# Tuning a minibinder for a DUF3842 family protein

The target, a DUF3842 family protein from Aerococcaceae: MKKVLIIDGQGGKIGSVFAEKIIKEQLPVELLVVGTNAIATQTMLKVGKINGATGESAICFNANNVDILIAPVGLLFEYSFFGEVTPQMVEAIRKSNAEKIIIPFSQCNHYHFIGENISMSRIIELGYEKLKELI

The starting binder, 71 residues long: GELPLEIDVSGMTDSEKFLFYSLMAVYADSKDPRQLREVLEMFDDMIENSDISEKVREKFLSLIKKIREQL

Backbone model:
Amino acid sequence: MKKVLIIDGQGGKIGSVFAEKIIKEQLPVELLVVGTNAIATQTMLKVGKINGATGESAICFNANNVDILIAPVGLLFEYSFFGEVTPQMVEAIRKSNAEKIIIPFSQCNHYHFIGENISMSRIIELGYEKLKELI
Amino acid sequence: GELPLEIDVSGMTDSEKFLFYSLMAVYADSKDPRQLREVLEMFDDMIENSDISEKVREKFLSLIKKIREQL
């Protein structure tokens, strides 16, 4: 059974929607959720009976012990989320041999897109379809 | 050079938009050329394995080339 790690920060919303889809559809995976902070972890744990942990040590320990890693793009850059994302978190995620599903934000603050944009909900749905392809 | 502020995603499928938004988010969040270079390597694999049109793939490759020229 594939081991899936979801990492999220801030309020945990992206990770919780992703985790909810996994639980609701009963995907045959071993799921762990890790927040960069306790609020993010709690938000993800509320969606169901899920194992979770919080913090840099948990991210660094688990990042290369899973088959698939799901995270918002901010986890790839040091000091994202107003400084909450540490260099050690970034290094662990980038060096992981896991298949990575990186979730972009629903908007780019510096760019204006011409054409029909897709919602955050749809972005997460596409990431979820990729997860199903990898399991 | 900077990428244009207005970017045309007309005619892209949802999957193509997902990849395009991912690349733009990486570029917008970059603080360090070395970090950006490493992440762009991850994107090369994603683009190779994606079901996207040749027209959109050419747009991605052009953008990646522009970003790499600035590193």
């Amino acid at each position: 059974m594939k081991k899936v790690l979801i990492i999220d920060g801030q309020g945990g919303k992206i990770g919780s929607v992703f985790a909810e889809k996994i639980i609701k559809e009963q995907l045959p995976v071993e799921l762990l959720v890790v927040g960069t902070n306790a609020i993010a972890t709690q938000t993800m744990l509320k969606v169901g009976k899920i194992n979770g942990a919080t913090g840099e040590s948990a991210i660094c320990f688990n990042a290369n012990n899973v088959d698939i890693l799901i995270a918002p793009v901010g986890l790839l850059f040091e000091y994202s989320f107003f400084g909450e994302v540490t260099p050690q978190m970034v290094e662990a995620i980038r060096k992981s041999n896991a298949e990575k599903i990186i979730i972009p934000f629903s908007q780019c603050n510096h760019y204006h897109f011409i054409g029909e944009n897709i919602s955050m909900s749809r972005i997460i749905e596409l990431g979820y379809e990729k997860l199903k392809e990898l399991i | 050079g900077e990428l244009p502020l207005e970017i045309d995603v007309s005619g892209m499928t949802d999957s193509e938009k997902f990849l395009f938004y991912s690349l733009m988010a990486v570029y917008a969040d970059s603080k360090d050329p070395r970090q950006l270079r490493e992440v762009l390597e991850m994107f090369d694999d994603m683009i190779e394995n994606s079901d996207i049109s040749e027209k959109v793939r050419e747009k991605f490759l052009s953008l990646i080339k522009k970003i790499r020229e600035q590193l």

The binder's short strand pairs with the target strand running from His112 to Ile114. Its first helix lies against target Pro104, Phe113 and Leu126, and its second against Leu76, Phe77 and Arg94. Every structure and every shift in binding here comes from computation, not experiment.

## 1. Leu3Ala

Problem: What does Leu3Ala do in the binder's opening loop?

Solution: It gives a poorer predicted binder. Leu3 only grazes target Tyr111, and the variant cannot be placed reliably, so contacts leave the loss unexplained. The starting sequence remains the working design.

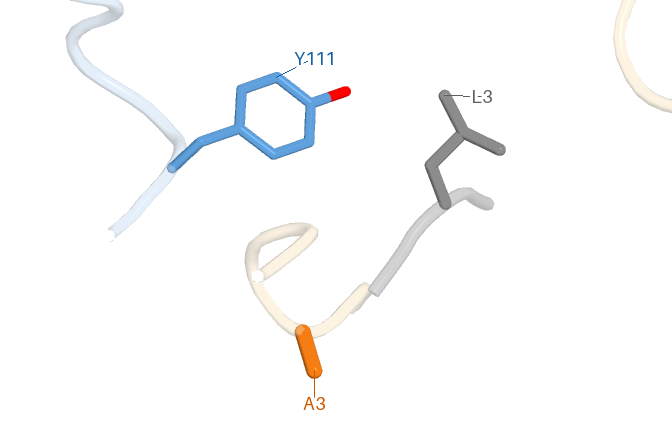
Leu3Ala laid onto the earlier pose near target Tyr111, with the old side chain gray, the new one orange and target residues blue. In every panel, a dashed line is a polar contact in that particular model; the text counts only contacts that most of the models share.

## 2. Asp29Ala

Problem: How does Asp29Ala, in the first helix, fare?

Solution: Predicted binding is far better, and this becomes the working design. Asp29 brushes target Val73, Gly74, Phe77 and Phe105; alanine lightly touches Val73, Phe77 and Gln107. Removing a charge from these greasy surroundings probably avoids the cost of stripping away its water. Binder Lys17 also gains a salt bridge to target Glu116.

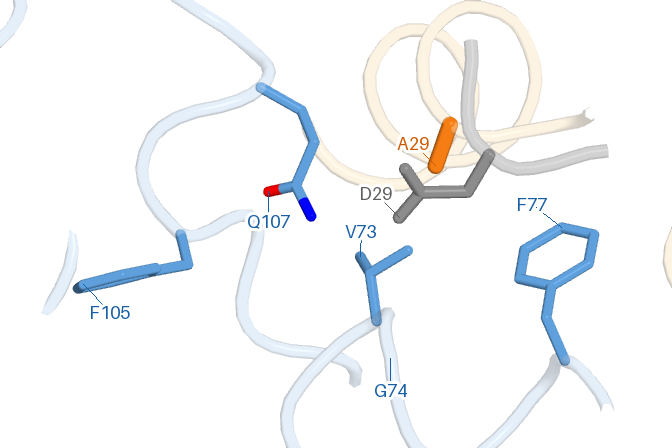
Asp29Ala with target Val73, Gly74, Phe77, Phe105 and Gln107.

## 3. Met24Trp and Val39Ile

Problem: What follows from Met24Trp in the first helix plus Val39Ile in the second?

Solution: The pair makes a far poorer predicted binder. Met24 rests against target Tyr111, and Val39 against Leu76, Phe77 and Arg94. The variant has no dependable pose; either larger side chain might crowd the interface.

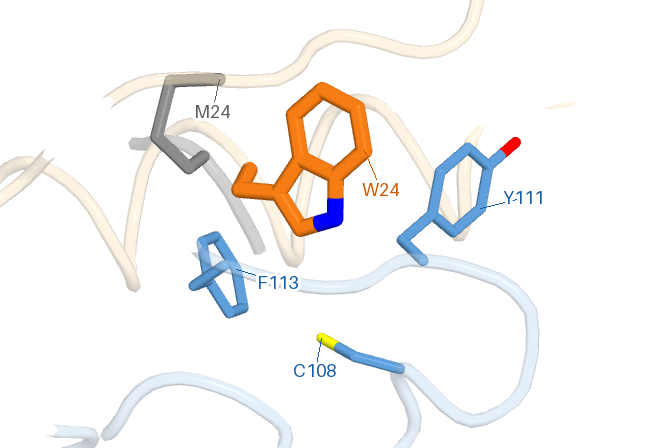
Met24Trp with target Cys108, Tyr111 and Phe113.

## 4. Val39Ala

Problem: What about Val39Ala alone?

Solution: This too is a far poorer predicted binder, again with an uncertain pose. Alanine presumably cannot fill the space valine occupies against target Leu76, Phe77 and Arg94.

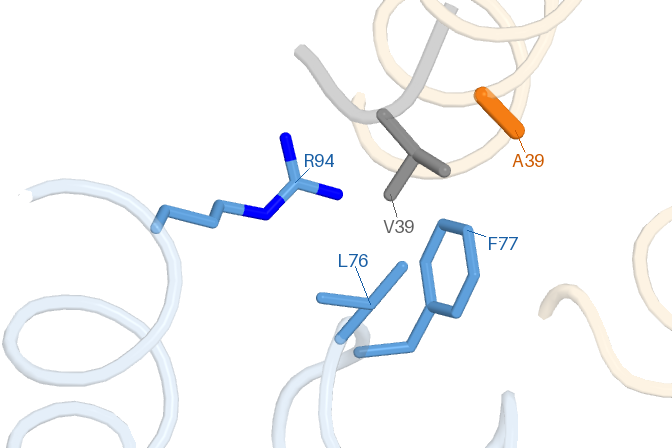
Val39Ala with target Leu76, Phe77 and Arg94.

## 5. Ser30Gly

Problem: What does Ser30Gly do in the loop after the first helix?

Solution: It yields a better predicted binder and is carried forward. Serine sits against target Phe77, which glycine scarcely reaches. Less contact does not explain a gain, though glycine's backbone freedom may suit the turn.

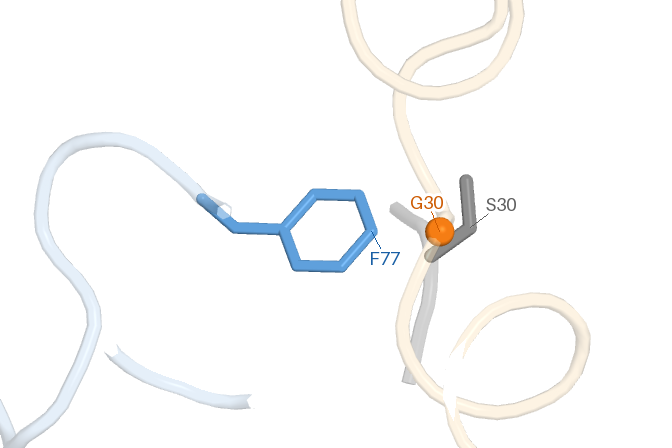
Ser30Gly beside target Phe77.

## 6. Asp51Lys

Problem: Does Asp51Lys, a charge reversal in the loop after the second helix, matter?

Solution: Predicted binding is about the same, so Asp51 stays. Neither side chain keeps a lasting contact with the target, which probably explains the indifference.

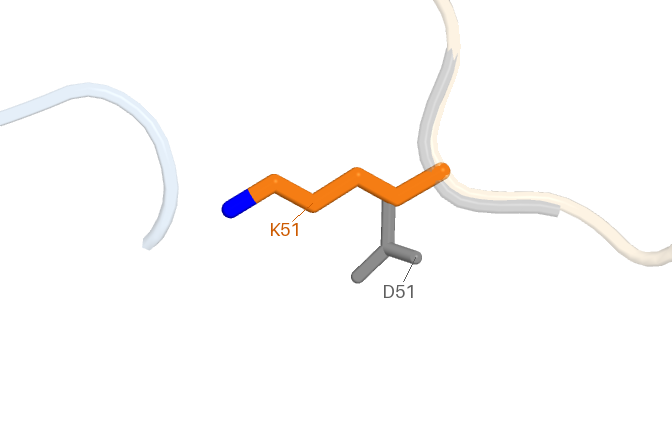
Asp51Lys, with no target residue close enough to draw.

## 7. Tyr21Trp and Ala28Trp

Problem: How do Tyr21Trp and Ala28Trp fare together in the first helix?

Solution: The variant is a poorer predicted binder. Trp21 keeps tyrosine's contacts with target Pro104, Phe113, Glu116, Ile118 and Leu126, adding Arg122 and Ile123. Trp28 keeps target His110 but trades Gln107 for Tyr111. Either bulky ring could strain the fit despite the added contact.

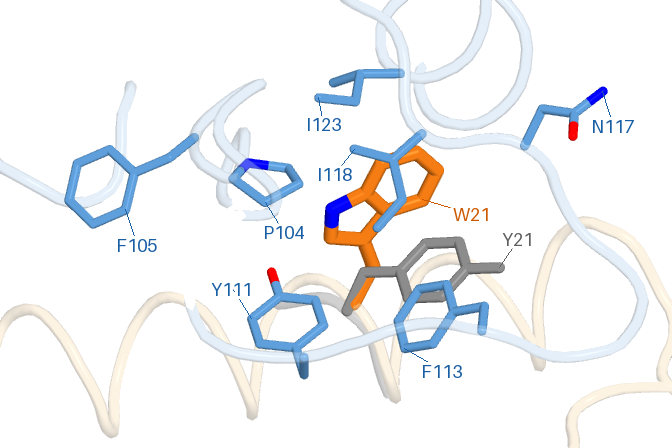
Tyr21Trp with target residues including Pro104, Phe113, Ile118 and Ile123.

## 8. Ser15Ala and Tyr21Arg

Problem: What happens with Ser15Ala and Tyr21Arg in the same helix?

Solution: A far poorer predicted binder results. Ala15 loses serine's hydrogen bond to target Glu133. Arg21 still lies against target Pro104 and Phe113 and hydrogen-bonds to the Ile118 backbone, but leaves Glu116 and Leu126. A charge in this largely hydrophobic pocket may be costly, although the substitutions cannot be separated.

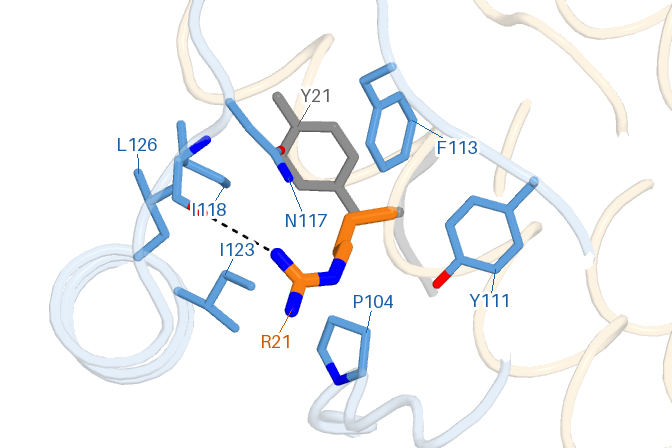
Tyr21Arg with target residues including Pro104, Phe113, Ile118 and Leu126.

## 9. Ser22Tyr and Ser50Arg

Problem: What comes of Ser22Tyr in the first helix and Ser50Arg in the loop after the second?

Solution: Together they make a poorer predicted binder. Tyr22 leans on target Ile102, replacing serine's hydrogen bond to that residue's backbone. Arg50 brings a previously uninvolved position near target Lys130, another positive charge. The lost bond or the repulsion could be responsible.

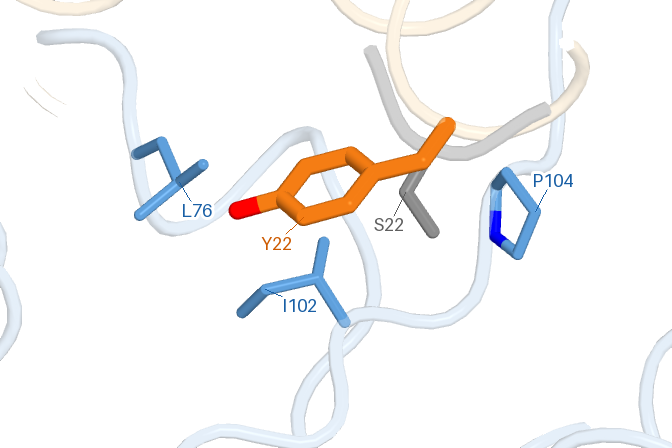
Ser22Tyr with target Leu76, Ile102 and Pro104.

## 10. Lys17Glu

Problem: What does Lys17Glu do to the first helix's contacts and to binding?

Solution: Predicted binding hardly moves, and Lys17 remains. Lysine forms a salt bridge with target Glu116 but sits near Arg122; glutamate bridges to Arg122 instead and touches Leu126. With both charges on offer, either sign apparently finds a partner.

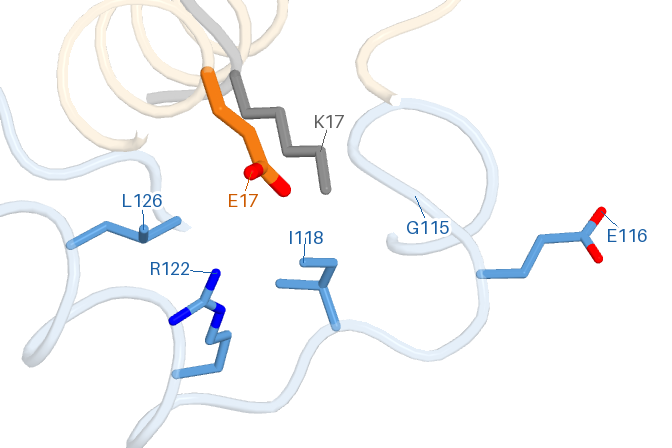
Lys17Glu with target residues including Glu116, Arg122 and Leu126.

## 11. Ala25Gly and Glu48Arg

Problem: How does Ala25Gly in the first helix combine with Glu48Arg in the second?

Solution: The result is a better predicted binder, and both substitutions join the working design. Ala25 presses on target Pro104 and Gln107, whereas glycine only skims these, Val73 and Cys108. Position 48 has no persistent contact either way. Losing a methyl may let the helix settle, but neither substitution can claim the credit alone.

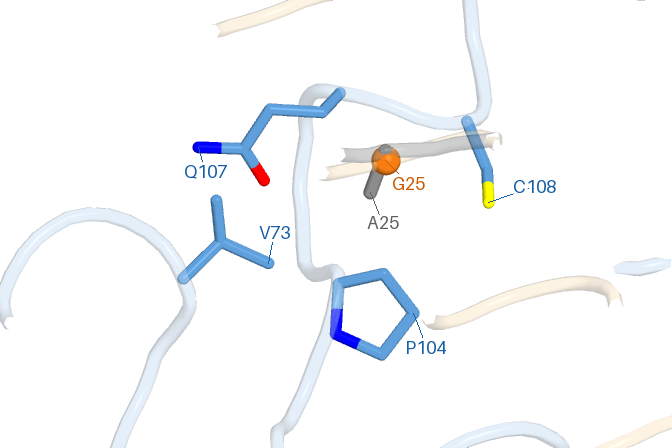
Ala25Gly with target Val73, Pro104, Gln107 and Cys108.

## 12. Gly25Phe and Glu38Asp

Problem: What about Gly25Phe, with Glu38Asp in the second helix?

Solution: This pair is a poorer predicted binder. Phe25 turns glancing contact into packing against target Pro104, Ser106, Gln107 and Cys108, while Asp38 preserves glutamate's salt bridge to target Arg94. Crowding at position 25 would fit the previous variant, though the shorter acid may contribute.

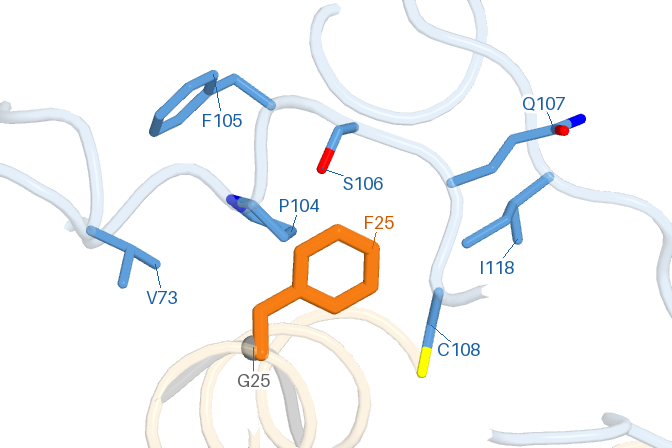
Gly25Phe with target residues including Pro104, Ser106, Gln107 and Cys108.

## 13. Glu38Gln and Val39Trp

Problem: How do the neighboring substitutions Glu38Gln and Val39Trp fare?

Solution: They produce a far poorer predicted binder. Gln38 replaces the salt bridge to target Arg94 with a hydrogen bond. Trp39 retains valine's partners, reaches target Ile93 and hydrogen-bonds to the Leu76 backbone, while binder Gln35 loses its bond to Arg94. The large ring may force an awkward fit.

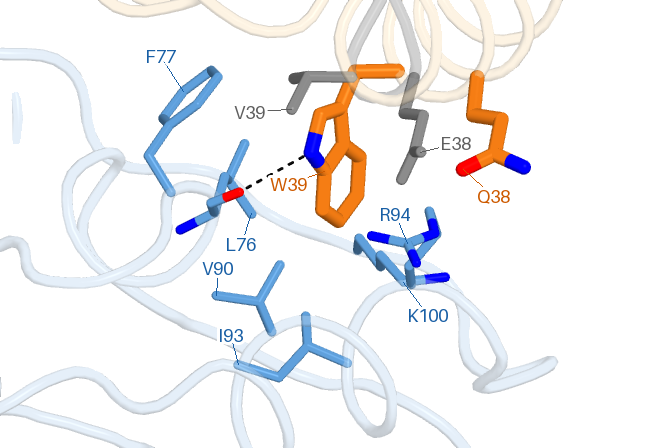
Val39Trp and Glu38Gln with target residues including Leu76, Phe77, Ile93 and Arg94.

## 14. Glu38Gln

Problem: What does Glu38Gln do by itself?

Solution: It leaves predicted binding essentially unchanged and is not kept. Glutamine still lies along target Arg94 and hydrogen-bonds to it, so the charge seems dispensable. That points to Trp39 as the source of the previous loss.

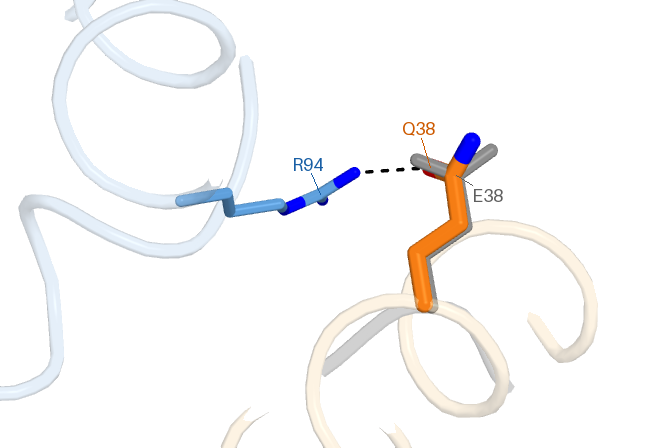
Glu38Gln beside target Arg94.

## 15. Glu6Arg

Problem: How does the binder's strand respond to Glu6Arg?

Solution: The variant is a comparable predicted binder, and Glu6 stays. Glutamate hydrogen-bonds to target His112 and touches Ile114; arginine simply rests on His112. These side-chain contacts appear to matter little.

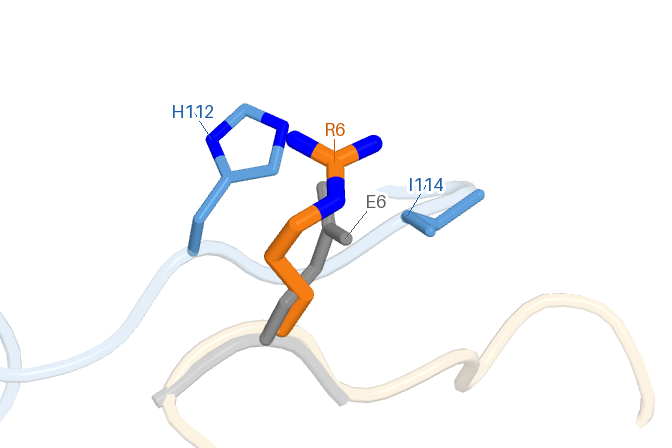
Glu6Arg with target His112 and Ile114.

## 16. Ile7Met and Val9Leu

Problem: What follows from Ile7Met in the strand and Val9Leu just beyond it?

Solution: Predicted binding is about level, so neither is adopted. Ile7 and Val9 contact target Phe113 and form backbone hydrogen bonds with the target strand. Their replacements only brush that strand, and the pairing is lost. New hydrogen bonds, from binder Ser15 to target Lys130 and binder Tyr21 to target Glu116, may compensate.

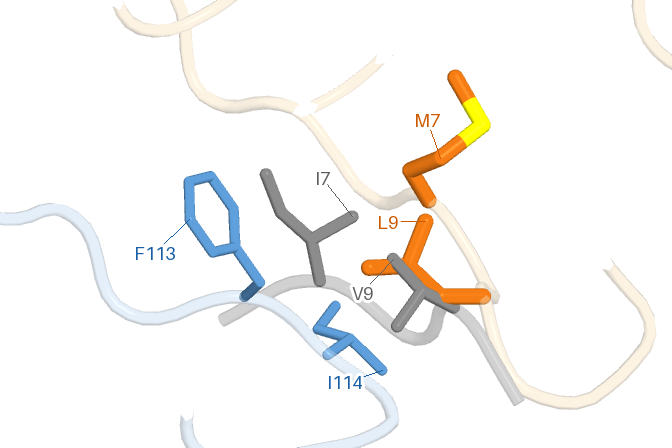
Ile7Met and Val9Leu near target Phe113 and Ile114, with the old binder laid onto the new pose.

## 17. Tyr21Phe and Val39Leu

Problem: What do Tyr21Phe and Val39Leu, one in each contacting helix, do together?

Solution: They give a poorer predicted binder. Phe21 lacks the hydroxyl and loses target Cys108 but keeps tyrosine's other partners. Leu39 meets the same target residues as valine, while binder Gln35 and Phe43 lose contact with target Phe77 and Ile102, respectively. A subtle shape mismatch is plausible at either position.

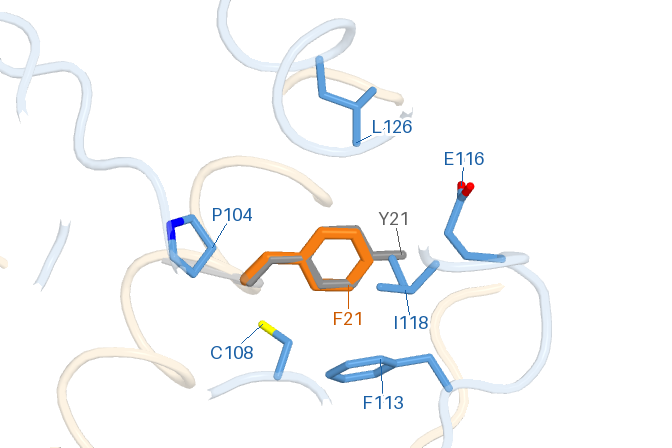
Tyr21Phe with target Pro104, Cys108, Phe113, Glu116, Ile118 and Leu126.

## What this target wants

The best design carries Ala25Gly, Asp29Ala, Ser30Gly and Glu48Arg. It is a far better predicted binder than the start, with a confidently modelled interface.

Its sequence: GELPLEIDVSGMTDSEKFLFYSLMGVYAAGKDPRQLREVLEMFDDMIRNSDISEKVREKFLSLIKKIREQL

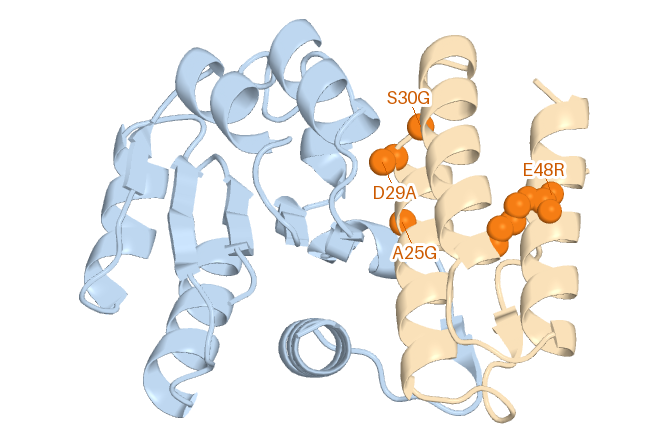
The final complex, target pale blue and binder pale orange, with side chains that differ from the start as orange spheres.

The predictions favor a hydrophobic core of closely fitted side chains. Binder Phe18 and Tyr21 cover the target surface around Ile103, Phe113, Ile118 and Leu126, while Val39 and Met42 meet Leu76 and Arg94. Keep valine at 39 and tyrosine at 21: every variant replacing either is a poorer predicted binder, although only Val39Ala is tested alone.

Near target Val73 and Phe77, the predictions favor small, uncharged residues: alanine at binder position 29 and glycine at 30. Glycine also appears suitable at 25, beside target Pro104.

Binder residues 5 to 10 pair with the target strand, though a variant that loses this pairing holds level. Polar positions are forgiving: 6 and 17 accept a reversed charge, and 38 accepts glutamine. The predictions discourage aspartate at 29, trimming Leu3 and, from paired substitutions only, adding large rings along the first helix.